# Side-chain preferences of an antibody Fv designed against TusC

The target is TusC, a sulfurtransferase complex subunit from Motilimonas. Its modelled binding site combines a helical surface, where charged and hydrophobic side chains intermingle, with adjoining loops.

Target sequence: MKLAILNTQAPHGNANARESLDAVLALSAFTEQLTVLFSGDGVYQLQPNQQPQAIMQRHIEPMFKLLDLYDVESVFVSLEDCQQRHLDPTQLAIPVTALSASDFNQVLQQQQYLIKF

Starting Fv: VH: DVQLQESGPSLVKPSQTLSLTCSVTGDDITYDLWSWIRKFPGNRLEYMGFVYGTGAIKYNPSLKSRISITRDTSKNQYYLDLNSVTTEDTATYYCANDSLDYWGQGTLVTVSA VL: DIVLTQSPATLSVTPGNSVSLSCRASQSVYVQLHWYQQKSHESPRLLIKYINSLESGIPSRFSGSGSGTDFTLSINSVETEDFGMYFCQQGKGSLDTFGGGTKLEIK

A model of the two together, with the target as the first chain:
């Protein structure tokens, strides 16, 4: 079963980042084909924290450790959305694979279920 | 502000179980990873393991099956149990949050006959 | 296991001079390299996340650099309150590890 979690929102103190993390934990126990994606303002969740605001940092550290613990290897980011926001995909807080717009959409089209946050 | 505080015995006899409590205020433990770290005499730090607030765990393999990290979200506390201690387990024990930017004060536990 | 090797083990410095502390990883830790200070009878204090991101409230005389396996913590114009232990820590895997530490002491 191919399942995807798509993160689209900036890390501005809402519950969506925590709900996405809980979904990673719950779904990683039931499928080996979990894909985690970041697009739009969601790419800001991947920034290394250079500010005292802790919300993004606390969210991303647990996610990285849980992804590693459950061997989730398919972690993707939209290259176009990173470029538009002046983010270098190789300098983000967790290892991700940057996908072209066409490849990103192809990954989404291959999923049987999609949970968007 | 997030605050963490360790509590438990300061002296434990060899072969017994070391049991510590971390009390967390200023945050809900359900949503983060919560860690135990210890510092040996001689200033070496060892990461012992974590519990995610909904139950996922990871332990340092060097502690084998001696370690258990659990939590009680209704009390906003998480716990360390270390079985079959020896004098080599004498250390200062810290609890800390997921990014290791909030640490408890630390509690020295001496293992001695 | 990712081993972090810190050098030197002890660094003696006169206040006002600048120093650099080394951390070398046994394999790439990507950007997941962090620095802590620990003074006597205190808990560790996070200084720098992700190689070079200075934590809030940490003086700008602290900076971090490096990539992959070789990392450096720099302190420009060491002040008397800077003496203590310094640790690097990696977070690439689910299991963090720490370096053996560098003791910064007054010359």
């Amino acid at each position: 079963m191919k399942l995807a979690i798509l993160n689209t929102q900036a890390p501005h103190g809402n519950a969506n980042a925590r709900e996405s993390l809980d979904a990673v934990l719950a779904l990683s126990a039931f499928t080996e084909q979990l894909t985690v994606l970041f697009s739009g303002d969601g790419v800001y969740q991947l920034q290394p924290n250079q500010q005292p605001q802790a919300i993004m940092q606390r969210h991303i550290e647990p996610m990285f450790k849980l992804l590693d613990l459950y061997d989730v290897e398919s972690v993707f980011v939209s290259l176009e959305d990173c470029q538009q926001r002046h983010l270098d995909p190789t300098q983000l807080a967790i290892p991700v694979t940057a996908l072209s717009a066409s490849d990103f959409n192809q990954v989404l089209q291959q999923q049987q279920y999609l949970i968007k946050f | 502000d997030v605050q963490l505080q360790e509590s438990g015995p300061s002296l434990v006899k060899p072969s017994q179980t070391l049991s510590l409590t971390c009390s967390v205020t200023g945050d809900d433990i359900t949503y983060d990873l919560w860690s135990w770290i210890r510092k040996f005499p001689g200033n070496r730090l060892e990461y012992m393991g974590f519990v995610y607030g909904t139950g996922a765990i990871k332990y340092n393999p060097s502690l084998k099956s001696r370690i258990s990290i659990t939590r009680d979200t209704s009390k906003n506390q998480y716990y360390l149990d270390l079985n079959s201690v020896t004098t080599e387990d004498t250390a200062t024990y810290y609890c800390a949050n997921d990014s290791l930017d909030y640490w408890g004060q630390g509690t020295l536990v001496t293992v001695s006959a | 296991d990712i081993v972090l090797t810190q050098s030197p083990a002890t660094l003696s410095v006169t206040p006002g001079n600048s120093v650099s502390l080394s951390c070398r990883a046994s394999q790439s830790v990507y950007v997941q390299l962090h620095w802590y200070q620990q003074k006597s009878h205190e808990s560790p204090r996070l200084l720098i996340k992700y190689i070079n991101s200075l934590e809030s409230g940490i003086p700008s005389r602290f900076s971090g650099s490096g990539s992959g396996t070789d990392f450096t913590l720099s302190i420009n114009s060491v002040e008397t309150e800077d003496f203590g232990m310094y640790f690097c820590q990696q977070g690439k895997g689910s299991l963090d590890t720490f370096g053996g530490g560098t003791k910064l002491e007054i010359k």

All structures and outcomes here are computed predictions, plausible but untested by experiment. Numbering is sequential along each chain. Binder residues are labelled heavy-chain or light-chain, and residues without a chain label belong to the target.

## Heavy-chain loops against the helices

Trial 1 changes heavy-chain phenylalanine 50 to alanine, in CDR-H2. The variant's predicted binding falls far short of the running best, here the starting design. The phenyl ring lies against target Lys65, and without it the Fv cannot be placed reliably. A methyl group probably covers too little of the lysine's hydrocarbon stem.

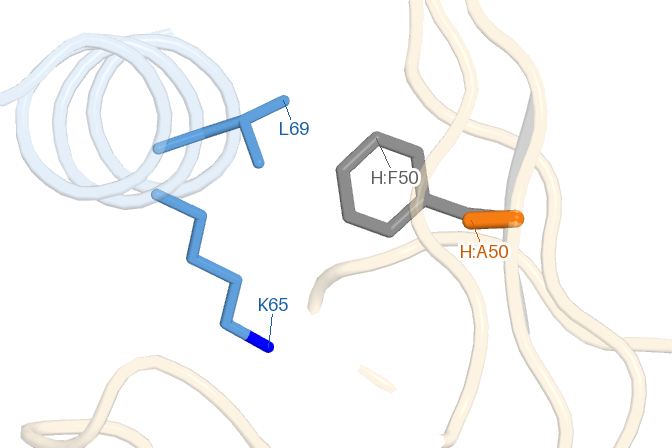
Heavy-chain phenylalanine 50 to alanine beside target Lys65 and Leu69, with the old side chain gray, the new one orange and target residues blue. Here and below, any dashes link polar atoms that lie close in one sampled model; a bond that most other predictions lack is treated as absent in the text.

Trial 2 combines heavy-chain tyrosine 52 to isoleucine (CDR-H2), heavy-chain aspartate 98 to tyrosine (CDR-H3) and light-chain lysine 49 to tyrosine (framework). The modelled interaction suffers greatly. Heavy-chain Tyr52 covers Leu21, Leu25 and Leu66 while hydrogen bonding to Asp22; heavy-chain Asp98 rests on Pro62, and light-chain Lys49 grazes Gln57. The variant has no dependable bound structure. Isoleucine lacks tyrosine's reach and hydroxyl, but no single edit can be blamed.

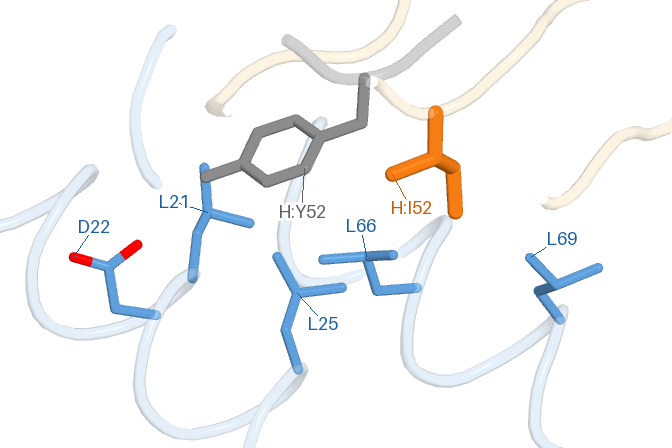
Heavy-chain tyrosine 52 to isoleucine, with target Leu21, Asp22, Leu25 and Leu66.

In trial 3, with heavy-chain aspartate 98 changed to alanine, the binder is expected to bind more tightly, and the edit is carried forward. Both side chains pack on Pro62. Elsewhere, light-chain Ser53 meets Asn49 and light-chain Ser94 loses its hydrogen bonding to Asp68. Alanine may help by preserving the proline contact without burying a carboxylate near Glu61.

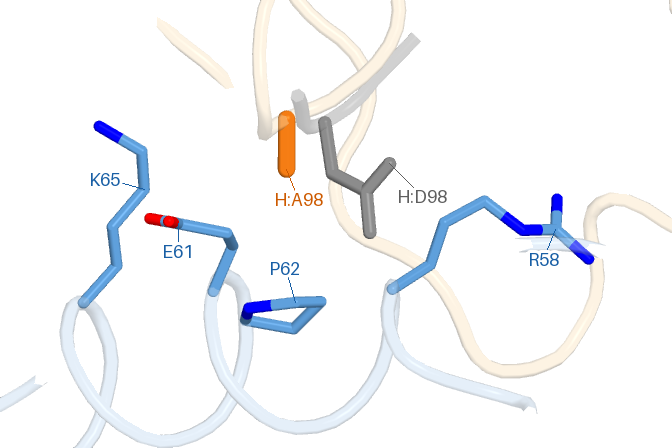
Heavy-chain aspartate 98 to alanine, with target Arg58, Glu61, Pro62 and Lys65.

Trial 4 builds heavy-chain tyrosine 31 to aspartate, in CDR-H1, into the running best. The variant is the stronger predicted binder and takes its place. The tyrosine lies on Arg18, whereas the aspartate touches Asn14. Heavy-chain Thr30 now hydrogen bonds to Arg18, heavy-chain Phe50 reaches Leu69 and heavy-chain Tyr102 meets Arg58, although light-chain Ser53 leaves Asn49. A negative charge plausibly suits the surroundings of Arg18, even without a salt bridge at this stage.

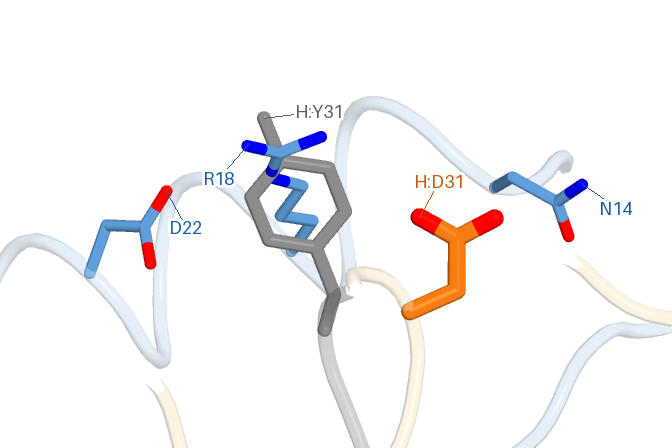
Heavy-chain tyrosine 31 to aspartate, with target Asn14, Arg18 and Asp22.

Trial 5 changes heavy-chain glycine 53 to threonine, in CDR-H2. In computed binding, the variant underperforms the running best. Glycine skims Leu25 and threonine skims Arg18, while heavy-chain Thr54 and heavy-chain Ala56 gain packing on Leu25. These contacts do not explain the decline; the loop may prefer glycine's backbone freedom.

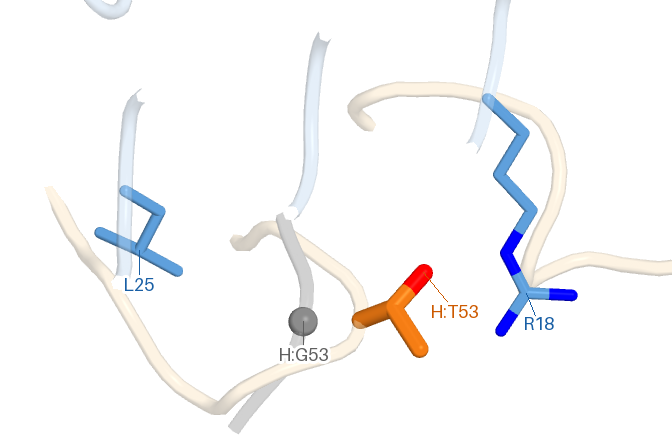
Heavy-chain glycine 53 to threonine, with target Arg18 and Leu25.

## Around target Glu61 and Pro62

Trial 6 changes light-chain glycine 91 to serine, in CDR-L3. The predicted interaction is essentially unaffected, and the edit is not kept. Glycine makes only glancing contact with Phe64, whereas serine hydrogen bonds to Glu61. Packing appears elsewhere on Leu66 and Pro95, but light-chain Ser94 loses contacts with Lys65 and Asp68, so gains and losses may cancel.

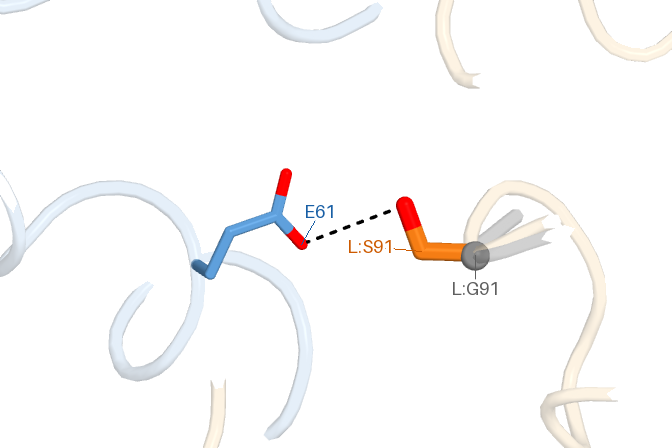
Light-chain glycine 91 to serine, with target Glu61.

In trial 7, with heavy-chain leucine 33 changed to aspartate in CDR-H1, the binder is expected to bind far less tightly. The leucine sits against Pro62 and Lys65; the variant yields no trustworthy complex. Stripping water from a carboxylate here probably costs more than the nearby lysine can repay.

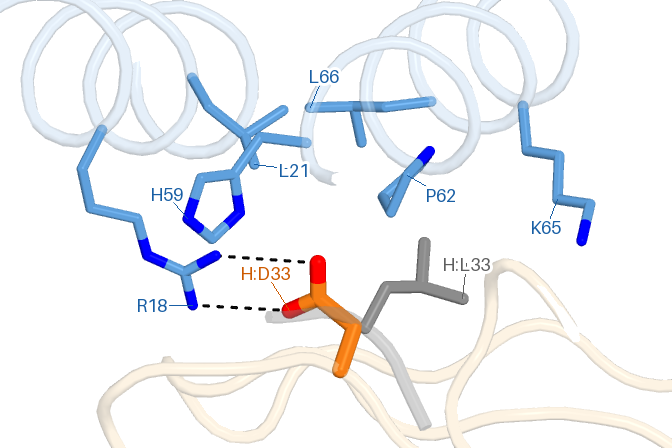
Heavy-chain leucine 33 to aspartate, with target Pro62, Lys65 and Leu66.

Trial 8 builds light-chain glutamine 32 to arginine, in CDR-L1, into the running best. This is the stronger predicted binder, and the edit is retained. Arginine preserves glutamine's packing on Phe64 and hydrogen bond to the Ala93 backbone, while the hydrogen bond to Glu61 becomes a salt bridge. Heavy-chain Lys58 also pairs with Asp68. Better charge matching seems to outweigh packing lost elsewhere on Glu61, Leu69 and Ala93.

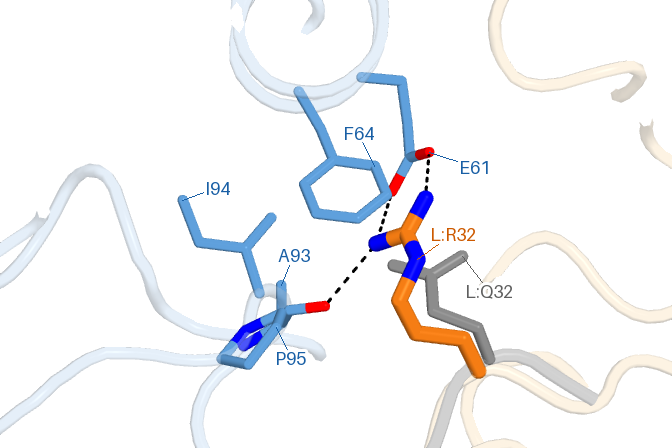
Light-chain glutamine 32 to arginine, with target Glu61, Phe64 and Ala93.

Trial 9 combines heavy-chain aspartate 32 to histidine and heavy-chain leucine 33 to methionine (CDR-H1) with heavy-chain serine 99 to alanine (CDR-H3). In predicted binding, the variant outperforms the running best, and all three edits are kept. Histidine packs on Ile55 in place of the aspartate's salt bridge to Arg58, and heavy-chain Asp27 also loses its bridge to that arginine. The longer, flexible methionine retains Pro62 and Lys65 and reaches Leu66. Alanine keeps serine's contact with Glu61 and engages Arg58 through packing and a hydrogen bond from its own backbone. Broader nonpolar contact may compensate for the lost ion pairs, but the contributions cannot be separated.

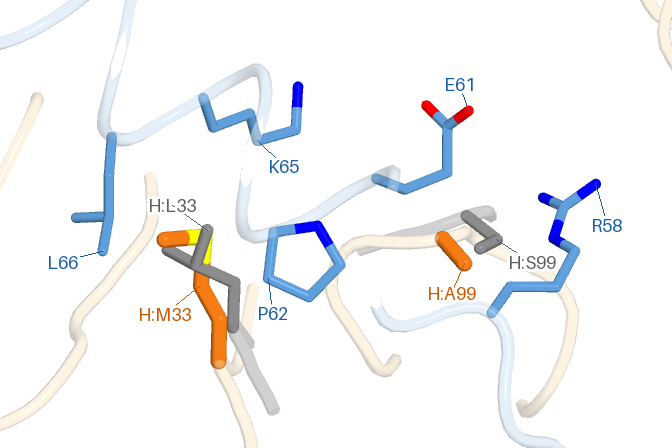
Heavy-chain leucine 33 to methionine and heavy-chain serine 99 to alanine, with target Arg58, Glu61, Pro62, Lys65 and Leu66.

## The target loops and the adjoining helix

Trial 10 combines heavy-chain aspartate 27 to glutamate (CDR-H1), light-chain tyrosine 30 to glutamine (CDR-L1) and light-chain tyrosine 50 to arginine (CDR-L2). The modelled interaction suffers severely. Heavy-chain Asp27 only brushes Asn14 and Ile55. Light-chain Tyr30 spreads over Thr90, Leu92, Ile94 and Pro95 and hydrogen bonds to that loop's backbone, while light-chain Tyr50 packs on Pro48, Glu61 and Ala93 and hydrogen bonds to Glu61. No reliable arrangement emerges for the variant. Loss of the rings is a likely cause, though the edits are not tested separately.

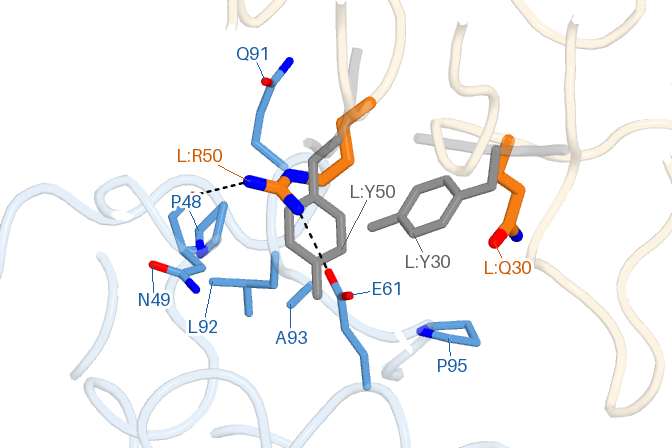
Light-chain tyrosine 50 to arginine and light-chain tyrosine 30 to glutamine, with target Pro48, Glu61, Leu92, Ala93 and Pro95.

In trial 11, with heavy-chain tyrosine 102 changed to isoleucine in CDR-H3, the binder is expected to bind about as tightly, and the running best stands. The tyrosine hardly reaches Ala54 and Ile55, and isoleucine makes no lasting contact. Although heavy-chain Ala99 loses its hydrogen bond to Arg58, the ring appears dispensable at this edge.

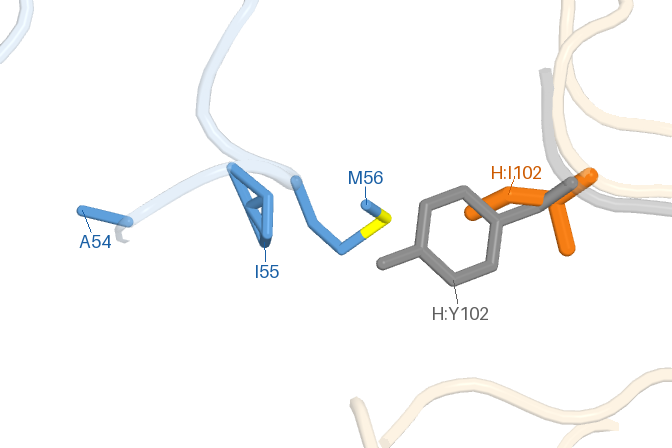
Heavy-chain tyrosine 102 to isoleucine, with target Ala54, Ile55 and Met56.

Trial 12 builds heavy-chain alanine 99 to tryptophan into the running best. The variant is by far the weaker predicted binder. Tryptophan adds Ile60 to the packing on Arg58 and Glu61, and a hydrogen bond to the Arg58 backbone replaces the one from alanine's backbone. However, heavy-chain Lys58 loses its bridge to Asp68, and light-chain contacts with Leu92 and Gln50 lapse. The bulky indole may shift the Fv at the expense of the wider interface.

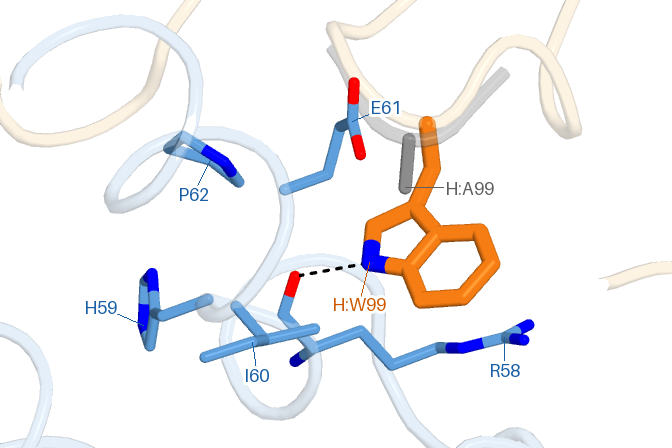
Heavy-chain alanine 99 to tryptophan, with target Arg58, Ile60 and Glu61.

Trial 13 changes light-chain tyrosine 50 to glutamate. The variant's computed binding falls far below that of the running best. Glutamate keeps Pro48 and hydrogen bonds to the Asn49 backbone, but gives up Glu61 and Ala93. Lost ring packing and repulsion from Glu61 probably both contribute.

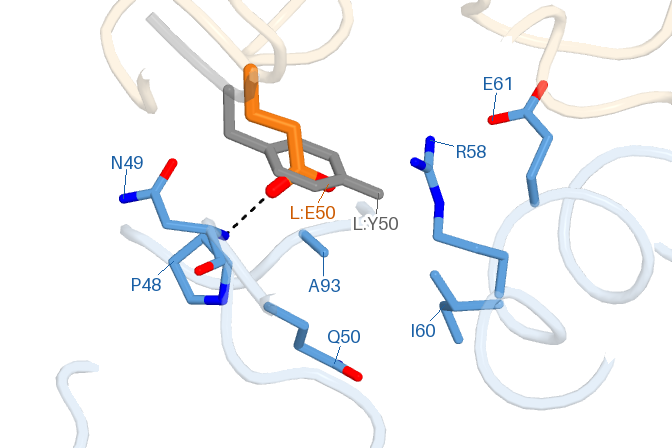
Light-chain tyrosine 50 to glutamate, with target Pro48, Asn49, Glu61 and Ala93.

Trial 14 changes light-chain glycine 91 to tyrosine. The predicted interaction suffers greatly. Where glycine scarcely meets Phe64, the ring packs on both Phe64 and Glu61. Yet heavy-chain Ala99 parts from Arg58, and light-chain Lys49 loses its hydrogen bond to the Gln50 backbone. Since serine is tolerated here in an earlier design, size is the likely problem.

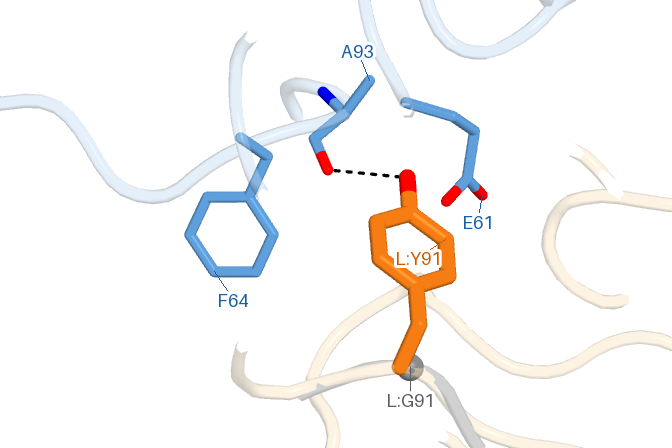
Light-chain glycine 91 to tyrosine, with target Glu61, Phe64 and Ala93.

In trial 15, with light-chain tyrosine 30 changed to serine, the binder is expected to bind less tightly. The tyrosine's packing and hydrogen bonding along the Thr90–Pro95 loop vanish, and serine forms no stable replacement. Arg58 also changes partners, leaving heavy-chain Ala99 and pairing with light-chain Glu55. Serine retains a hydroxyl but seems too short to deliver it to the loop.

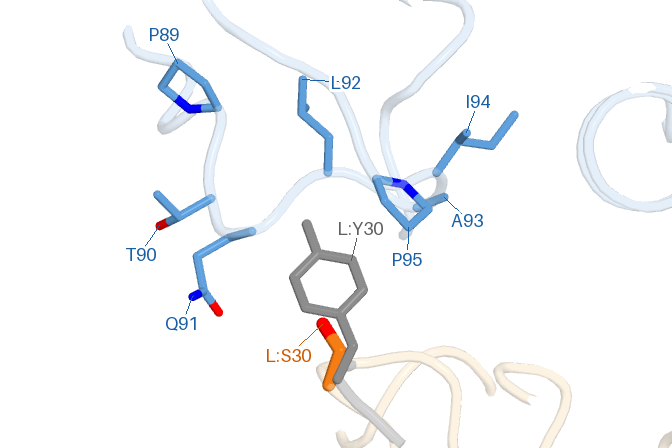
Light-chain tyrosine 30 to serine, with the target loop from Pro89 to Pro95.

Trial 16 builds heavy-chain aspartate 101 to serine, in CDR-H3, into the running best. The variant is predicted to be neither clearly stronger nor weaker, and is not kept. Aspartate only grazes Arg58, whereas serine hydrogen bonds to it. Heavy-chain Ala99 loses its own bond to that arginine, suggesting an exchange with little net gain.

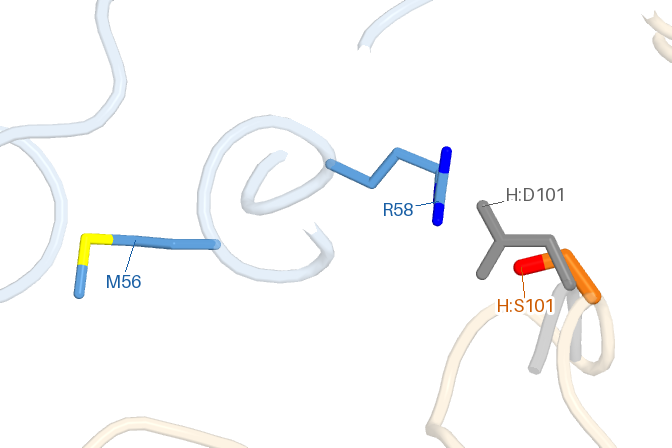
Heavy-chain aspartate 101 to serine, with target Met56 and Arg58.

## The whole interface

The overall best is the trial 9 design, predicted to bind far better than the start. It carries heavy-chain Asp31, His32, Met33, Ala98 and Ala99, together with light-chain Arg32.

Final Fv: VH: DVQLQESGPSLVKPSQTLSLTCSVTGDDITDHMWSWIRKFPGNRLEYMGFVYGTGAIKYNPSLKSRISITRDTSKNQYYLDLNSVTTEDTATYYCANAALDYWGQGTLVTVSA VL: DIVLTQSPATLSVTPGNSVSLSCRASQSVYVRLHWYQQKSHESPRLLIKYINSLESGIPSRFSGSGSGTDFTLSINSVETEDFGMYFCQQGKGSLDTFGGGTKLEIK

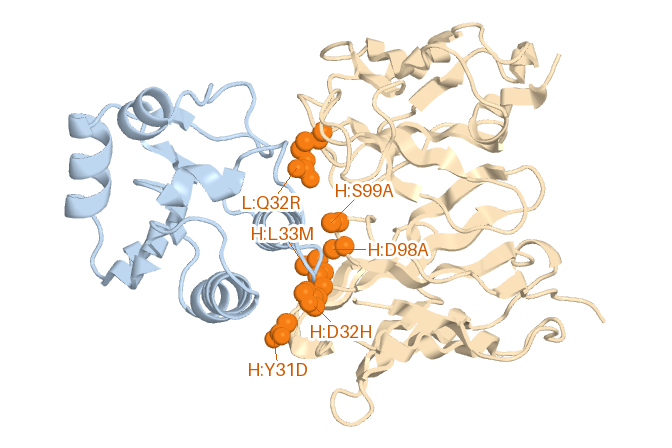
The final complex, with the target pale blue, the binder pale orange and side chains that differ from the start as orange spheres.

Against the helices, the predictions favor aromatic and nonpolar packing: heavy-chain Phe50 on Lys65 and Leu69, and heavy-chain Met33 on Pro62, Lys65 and Leu66. Heavy-chain Tyr52 covers the Leu21 and Leu25 patch, although it is never edited alone. Against the loops, they favor light-chain Tyr30 and light-chain Tyr50, which combine broad rings with hydrogen bonding.

Charge is favored where it complements the target. In the final model, light-chain Arg32 pairs with Glu61, heavy-chain Asp31 with Arg18, heavy-chain Lys58 with Asp68 and light-chain Asp96 with Lys65. Small residues suit heavy-chain positions 53, 98 and 99 and light-chain position 91, while heavy-chain positions 101 and 102 tolerate the replacements tried.

The predictions argue against acids at heavy-chain position 33 or light-chain position 50, against trimming the well-packed aromatics, and against large rings at heavy-chain position 99 or light-chain position 91, where added local packing comes with losses elsewhere.